# Side-chain replacements in an antibody against ThiS

The target was the sulfur carrier protein ThiS from Victivallales, and the binder was an antibody Fv.

Target sequence: MEILWNGVPREISGGITVAEFLAACGMKPEAVVVELNDEITGAEELCRRLNAGDRLNAFRIVAGG

Starting heavy and light chains: VH: QVQLVQSGAEVKKPGSSVKVSCKASGGTDAIVIISWVRQAPGQGLEWMGWIIASLGSANYAQKFQGRVIITADESSNTAYMELNSLKSEDTAVYYCAKAGFDEDDLPTRELMLYLDIWGQGTMVTVSS VL: DIVLTQTPLSLPVSLGDQASISCRSSQSLLGSNGETSLHWYLQKPGQSPKLLIYKVSNRASGVPDRFSGSGSGTDFTLKISRVEAEDLGVYFCSQLSEDLHFTFGAGTKLELK

A model of the two together, with the target as the first chain:
Amino acid sequence: MEILWNGVPREISGGITVAEFLAACGMKPEAVVVELNDEITGAEELCRRLNAGDRLNAFRIVAGG
Amino acid sequence: QVQLVQSGAEVKKPGSSVKVSCKASGGTDAIVIISWVRQAPGQGLEWMGWIIASLGSANYAQKFQGRVIITADESSNTAYMELNSLKSEDTAVYYCAKAGFDEDDLPTRELMLYLDIWGQGTMVTVSS
Amino acid sequence: DIVLTQTPLSLPVSLGDQASISCRSSQSLLGSNGETSLHWYLQKPGQSPKLLIYKVSNRASGVPDRFSGSGSGTDFTLKISRVEAEDLGVYFCSQLSEDLHFTFGAGTKLELK
């Protein structure tokens, strides 16, 4: 199935959750803010399964230095 | 438009705990990250930690690790800071502050944070 | 943690003076994304801190243009071109470190002579 990951089409395994996808991308949830279909995700939404056509974005909290 | 309103002043004995609340009102910001900063009388600002409210994940300054617990209740738009095992050195004004970022950072998906909106402060006095 | 050193700690002025406050960091605040994590706050007497300048030189909403920030790497300056009574208080610089911890300078008190 296909989603938009940070605005770019990405093929994913069917039935995986938002949290599983982010972990597979090497993202640590404590250092990112996640947006699914134009809404910032909460903890409950991280356990939801991704669907074809979902728009998923991650915003990394960055430091200087 | 966003306002942070904190709970009232508290007087505590050494060895006890305090829990300060910070309620956000007037805003609808999607990204809510709340820091806690304290200021002892006549002293500077000391960052204690933050929470990403939507995820409930907290990050703590090393000095406070093990003594501070920061939580959030999204349904009431309220963050909490609990400081345990109080000592007289913990006498301070405790501020909550909501993180902001430059909207020009959104296309890069890399958010450099600063402390945009501050609560009014909560005086916590620890005395025997 | 990154240490921010402010000088002077106290800056006595007359109204109308130019004021200059320095913030030096123990290591570069330039991030890998080319942005610099250095911010300035003003705490007026009896009030909460308020954001003045973010990312070195950007004025927060409602901040008069007599405030300007500059610098790069480890050396940063806040200038007030003509001090007004409402500018009195304590100025703090701040940064967000690689371990995602905020730190503050010790503060510079701007006060009347």

The site on ThiS included the strands at Val32–Val34 and Asn57–Arg60, helical Ala43 and Leu46, loops around Asn6, Pro29 and Ile40, and the tail from Ile61 to Gly65. All structures and binding outcomes here were computed rather than measured. Each mutant was compared with the parent, the best design up to that point. Numbering runs sequentially along each chain.

## Light-chain S37L

Against the starting design, S37L had the advantage in predicted binding. Ser37, in CDR-L1, had only grazed target Gly64, whereas leucine packed against Ala63, probably giving the tail a better nonpolar surface to rest on. Heavy-chain Ile33 and Ile52 also gained contact with target Ile61, although light-chain Leu30 lost a backbone hydrogen bond to Gly65. This mutant became the parent.

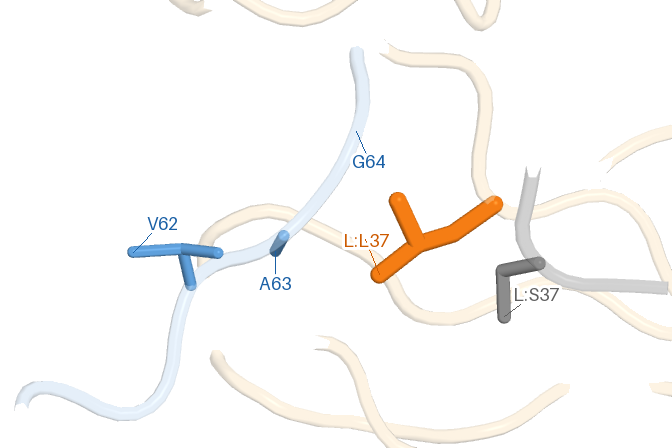
Light-chain S37L beside target Val62, Ala63 and Gly64, with the old side chain gray, the new one orange and the target blue. Dashes in these pictures mark polar contacts in a single prediction; some don't hold up in repeat predictions, and the text doesn't count them.

## Heavy-chain R109G

The computed effect of R109G on binding was strongly unfavorable. Arg109, in CDR-H3, had hydrogen-bonded to target Asn6 and Asn57, packed against Asn6, Ala58 and Phe59, and paired its backbone with Arg60. The mutant could not be placed reliably on ThiS. Glycine removes the side chain and loosens the backbone, and either may have mattered.

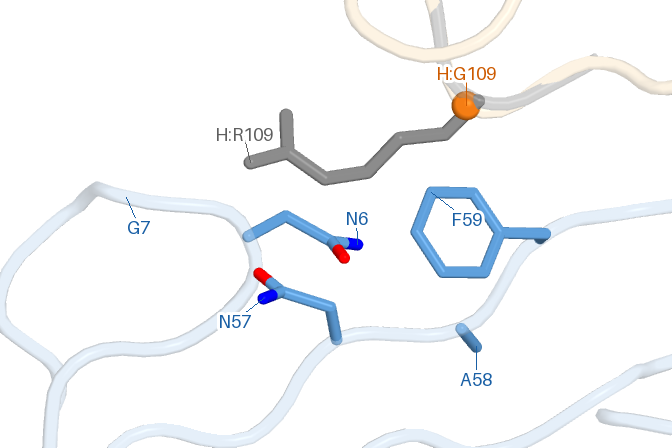
Heavy-chain R109G near target Asn6, Gly7 and Asn57–Phe59.

## Heavy-chain D104S

The D104S mutant was predicted to gain affinity. Neither aspartate nor serine at this CDR-H3 position touched the target consistently, and heavy-chain Arg109 lost its hydrogen bond to target Asn6, so the contacts did not explain the gain. Removing a charge from this acidic loop may have helped indirectly. The parent now carried both S37L and D104S.

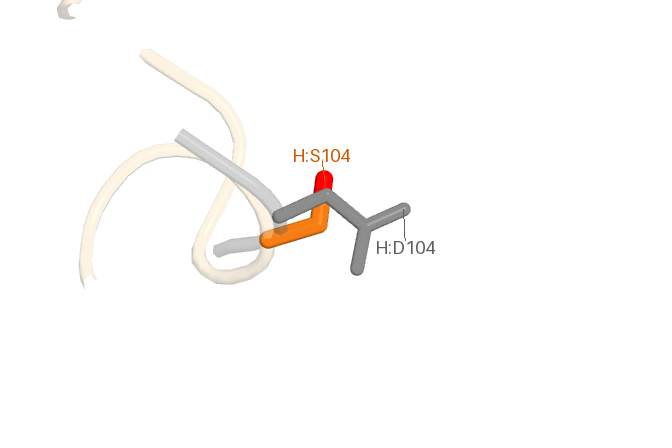
Heavy-chain D104S, with no target residue near enough to draw.

## Light-chain L96W

Between L96W and the parent, modelled binding favored the parent. Tryptophan kept this CDR-L3 position's backbone hydrogen bond to target Gly64 and added packing on Ala63. Heavy-chain Ala30 and Arg109 gained contacts too, but heavy-chain Leu55 left target Leu46, and heavy-chain Ser57 lost its hydrogen bond to the Pro29 backbone. The large ring may have shifted the target at the expense of CDR-H2.

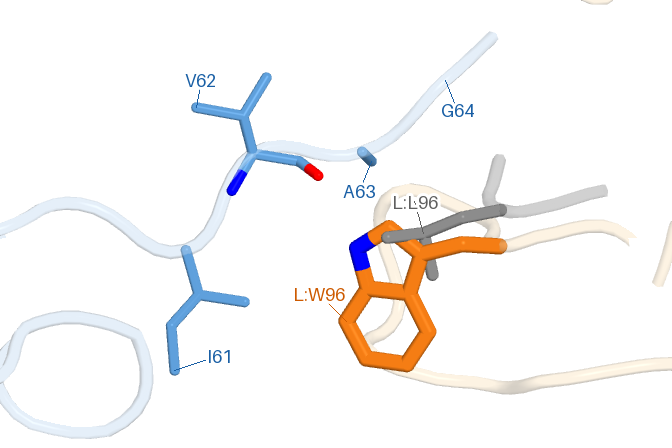
Light-chain L96W beside target Ile61–Gly64.

## Heavy-chain L111N

L111N was highly unfavorable for predicted binding. Leu111, in CDR-H3, had packed on target Phe59 while its backbone hydrogen-bonded to those of Arg60 and Val62, much like a paired strand. No dependable pose emerged with asparagine. Although similar in size, its polar amide was presumably a poor partner for the phenyl ring.

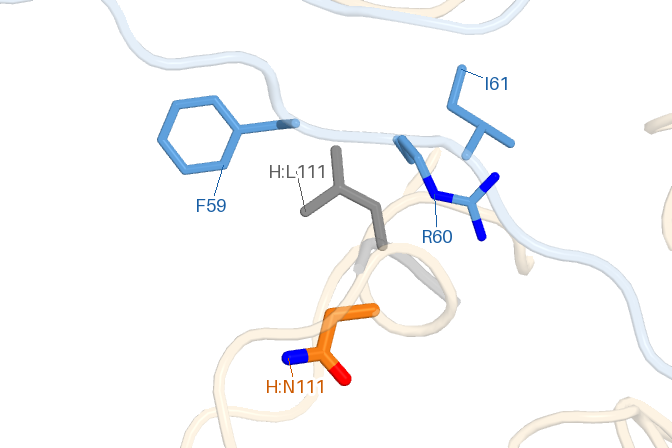
Heavy-chain L111N, laid onto the earlier design's pose, beside target Phe59, Arg60 and Ile61.

## Heavy-chain E110M

The E110M mutant was expected to lose affinity. Both side chains packed on target Val62 from CDR-H3, but the hydrogen bond from heavy-chain Ser57 to the target Pro29 backbone disappeared. Glu110 had formed a salt bridge with target Arg60 in the starting design. That bridge was not evident in this parent, so lost charge attraction was only a possible explanation.

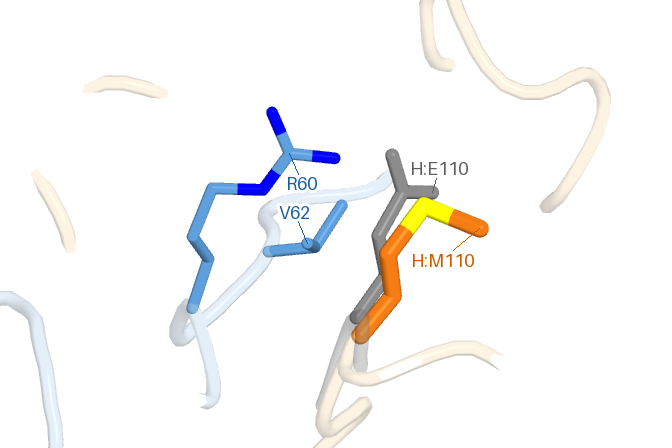
Heavy-chain E110M beside target Arg60 and Val62.

## Heavy-chain R109G with Ser104 present

Set against the current parent, R109G was at a large disadvantage in computed binding. Here Arg109 had packed on target Asn6 and Phe59, hydrogen-bonded to Asn57 and paired with the Arg60 backbone. Glycine again left the pose uncertain. Since this parent already lacked the hydrogen bond to Asn6, losing that bond could not account for the result.

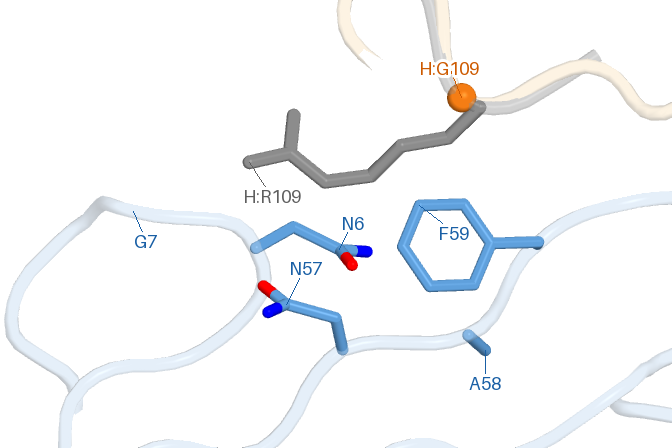
Heavy-chain R109G near target Asn6, Gly7 and Asn57–Phe59.

## Heavy-chain L111G

The predicted effect of L111G was severely unfavorable, with no trustworthy pose. Glycine could in principle still make leucine's backbone bonds to target Arg60 and Val62, but it had nothing to lay against Phe59. Together with L111N, this suggested that the backbone pairing needed support from a hydrophobic side chain.

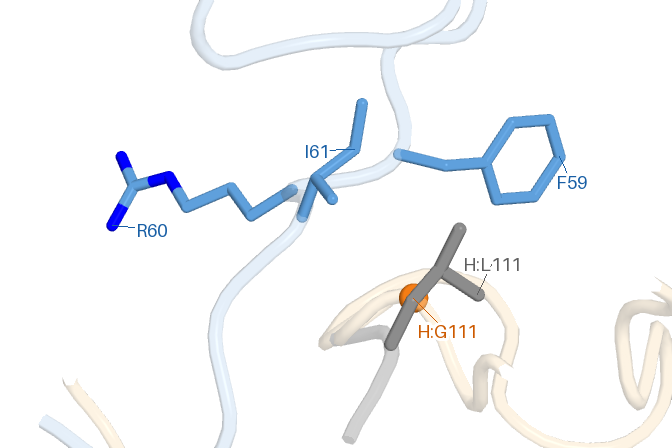
Heavy-chain L111G beside target Phe59, Arg60 and Ile61.

## Heavy-chain A30P

The A30P mutant was predicted to bind less tightly than the parent. Ala30, in CDR-H1, had just brushed target Ile40. Proline packed against it, as did neighboring heavy-chain Ile31. The added contacts did not explain the loss, though proline's rigid backbone may have strained the loop.

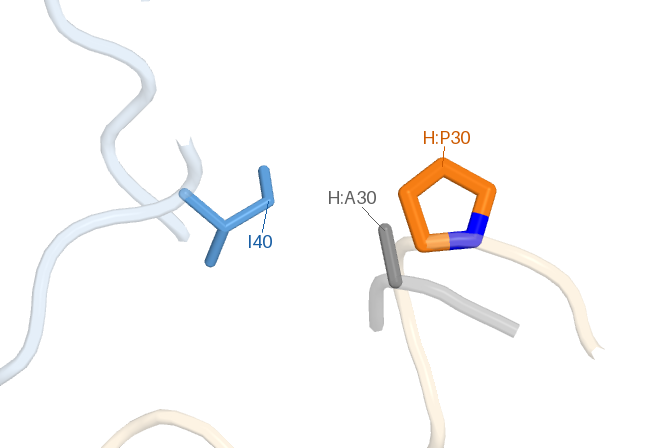
Heavy-chain A30P beside target Ile40.

## Heavy-chain W50Y

In modelled binding, W50Y held a large advantage over the parent. Trp50, in CDR-H2, had packed on target Ile61. Tyrosine preserved that contact and added a hydrogen bond to the Glu30 backbone, while heavy-chain Leu55 gained packing on target Pro29. A ring tipped with a hydroxyl apparently suited a spot where nonpolar surface adjoined exposed backbone. W50Y joined the two earlier replacements in the parent.

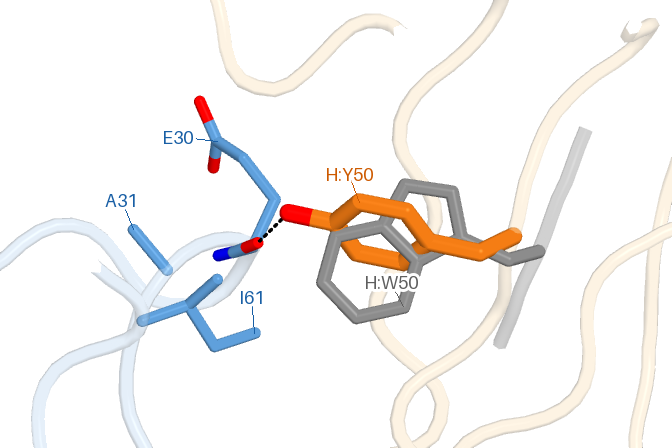
Heavy-chain W50Y beside target Glu30, Ala31 and Ile61.

## Light-chain L30H

L30H was essentially neutral for predicted binding, and the parent was retained. Leu30, in CDR-L1, had lain only loosely against target Gly64 and Gly65. Histidine made a backbone-to-backbone hydrogen bond with Gly64. Such a bond needs no particular side chain, which may be why the replacement mattered little.

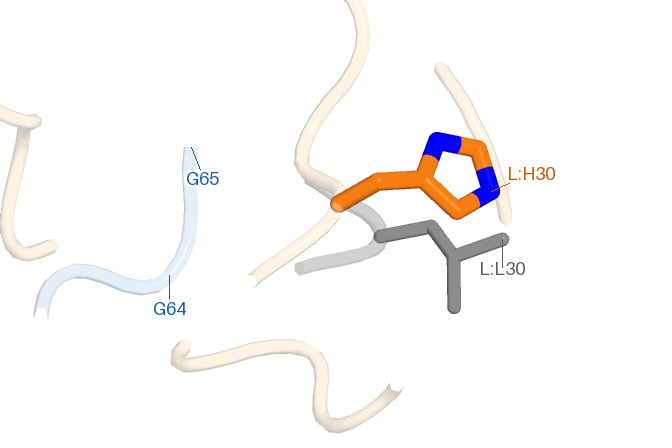
Light-chain L30H beside target Gly64 and Gly65.

## Heavy-chain R109N

The R109N mutant was expected to keep about the parent's affinity, and was not carried forward. Asparagine gave up arginine's contacts with target Asn57 and Phe59, but hydrogen-bonded to Asn6 and preserved both the packing there and the backbone pairing with Arg60. Heavy-chain Leu111 gained packing on target Val33 and Ile61, and light-chain Leu30 bonded to the Gly64 backbone, while light-chain Leu100 left Ala63.

Positive charge therefore seemed dispensable. What glycine had lacked was more likely a side chain that reached Asn6 or steadied the backbone.

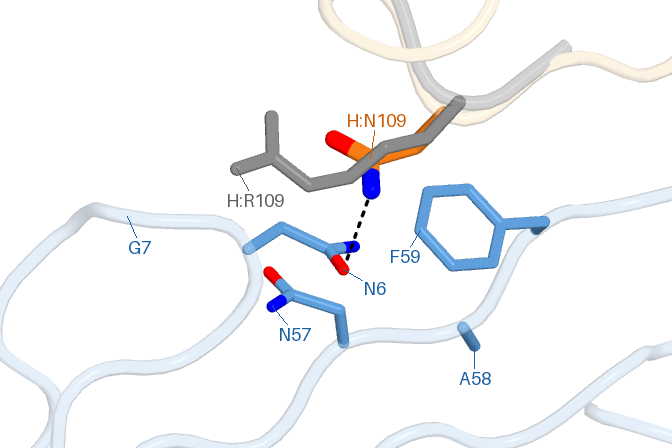
Heavy-chain R109N near target Asn6, Gly7 and Asn57–Phe59.

## Heavy-chain L55W

Comparing L55W with the parent, predicted binding favored the parent. Leu55, in CDR-H2, had packed on target Pro29, Gly42 and Leu46. Tryptophan kept Leu46, reached Leu22, Val32 and Val34, and hydrogen-bonded to the Val32 backbone. However, it gave up Pro29 and Gly42, and heavy-chain Ser57 lost its bond to the Pro29 backbone. Accommodating the ring probably disturbed the surrounding fit.

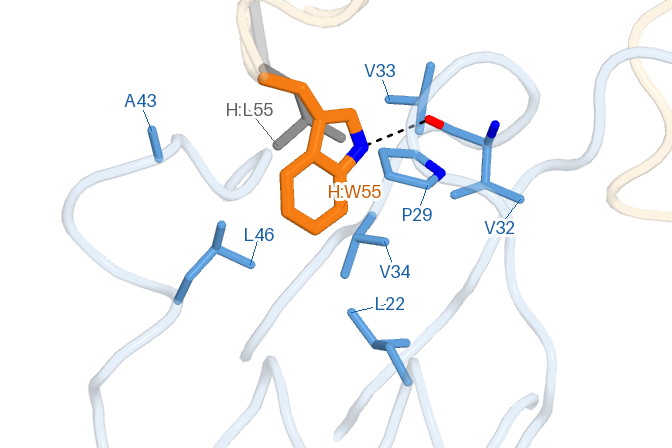
Heavy-chain L55W among target Leu22, Pro29, Val32–Val34, Ala43 and Leu46.

## Heavy-chain Y50H

The computed effect of Y50H on binding was sharply unfavorable. Histidine made no consistent target contact, losing both tyrosine's hydrogen bond to the Glu30 backbone and its packing on Ile61. Light-chain Leu100 also left target Ala63, although heavy-chain Arg109 regained its bond to Asn6. The smaller, more polar ring seemed too short to do either of tyrosine's jobs.

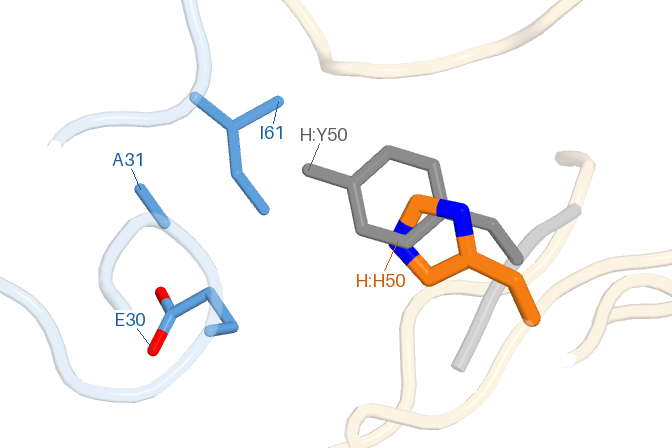
Heavy-chain Y50H near target Glu30, Ala31 and Ile61.

## Heavy-chain L55Y

The L55Y mutant was predicted to lose affinity. Tyrosine kept all of leucine's packing partners, added target Ala43, and hydrogen-bonded to the backbones of Pro29 and Val32. Yet heavy-chain Ile52 lost its packing on target Ala31 and Val32. As with tryptophan, a bulky ring appeared to gain its contacts at a neighbor's expense.

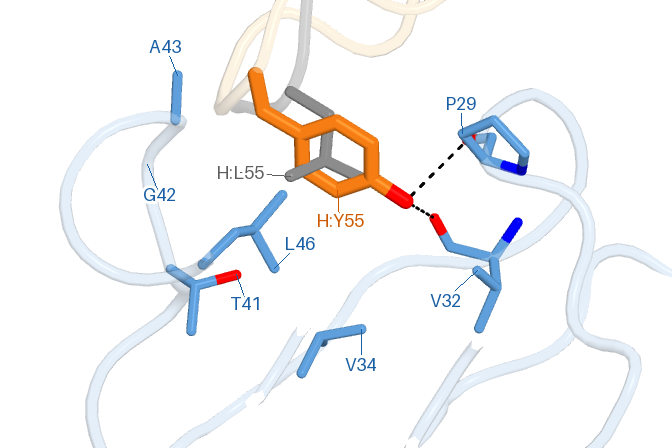
Heavy-chain L55Y among target Pro29, Val32, Val34, Thr41–Ala43 and Leu46.

## The final design and what ThiS favors

The best design combined light-chain S37L with heavy-chain D104S + W50Y. Its interface was modelled with confidence, and its predicted binding was far better than that of the starting design.

Final heavy and light chains: VH: QVQLVQSGAEVKKPGSSVKVSCKASGGTDAIVIISWVRQAPGQGLEWMGYIIASLGSANYAQKFQGRVIITADESSNTAYMELNSLKSEDTAVYYCAKAGFDESDLPTRELMLYLDIWGQGTMVTVSS VL: DIVLTQTPLSLPVSLGDQASISCRSSQSLLGSNGETLLHWYLQKPGQSPKLLIYKVSNRASGVPDRFSGSGSGTDFTLKISRVEAEDLGVYFCSQLSEDLHFTFGAGTKLELK

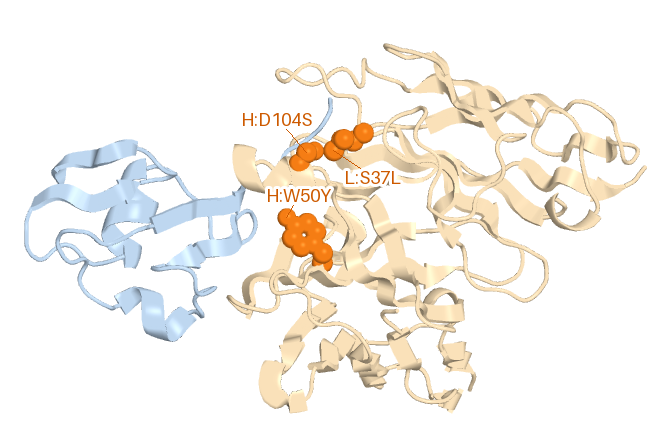
The final complex, with the target pale blue, the binder pale orange and the side chains that differ from the start as orange spheres.

The predictions favored a CDR-H3 backbone paired with target Arg60 and Val62. Around that pairing, they favored hydrophobic heavy-chain Leu111 against Phe59, arginine or asparagine at heavy-chain 109 near Asn6, and glutamate at heavy-chain 110, which formed a salt bridge with Arg60 in the final model.

In CDR-H2, they favored tyrosine at position 50 to span target Ile61 and the Glu30 backbone, and a compact leucine at 55, with Ile52 and Ser57 undisturbed. Light-chain Leu37 suited the target's tail, and serine was preferred to aspartate at heavy-chain 104 despite making no steady contact.

In the heavy chain, the predictions argued against glycine at 109 or 111, asparagine at 111, methionine at 110, histidine at 50, proline at 30 and large aromatics at 55. They also disfavored tryptophan at light-chain 96. Extra contacts alone did not ensure better predicted binding, particularly when they displaced existing ones.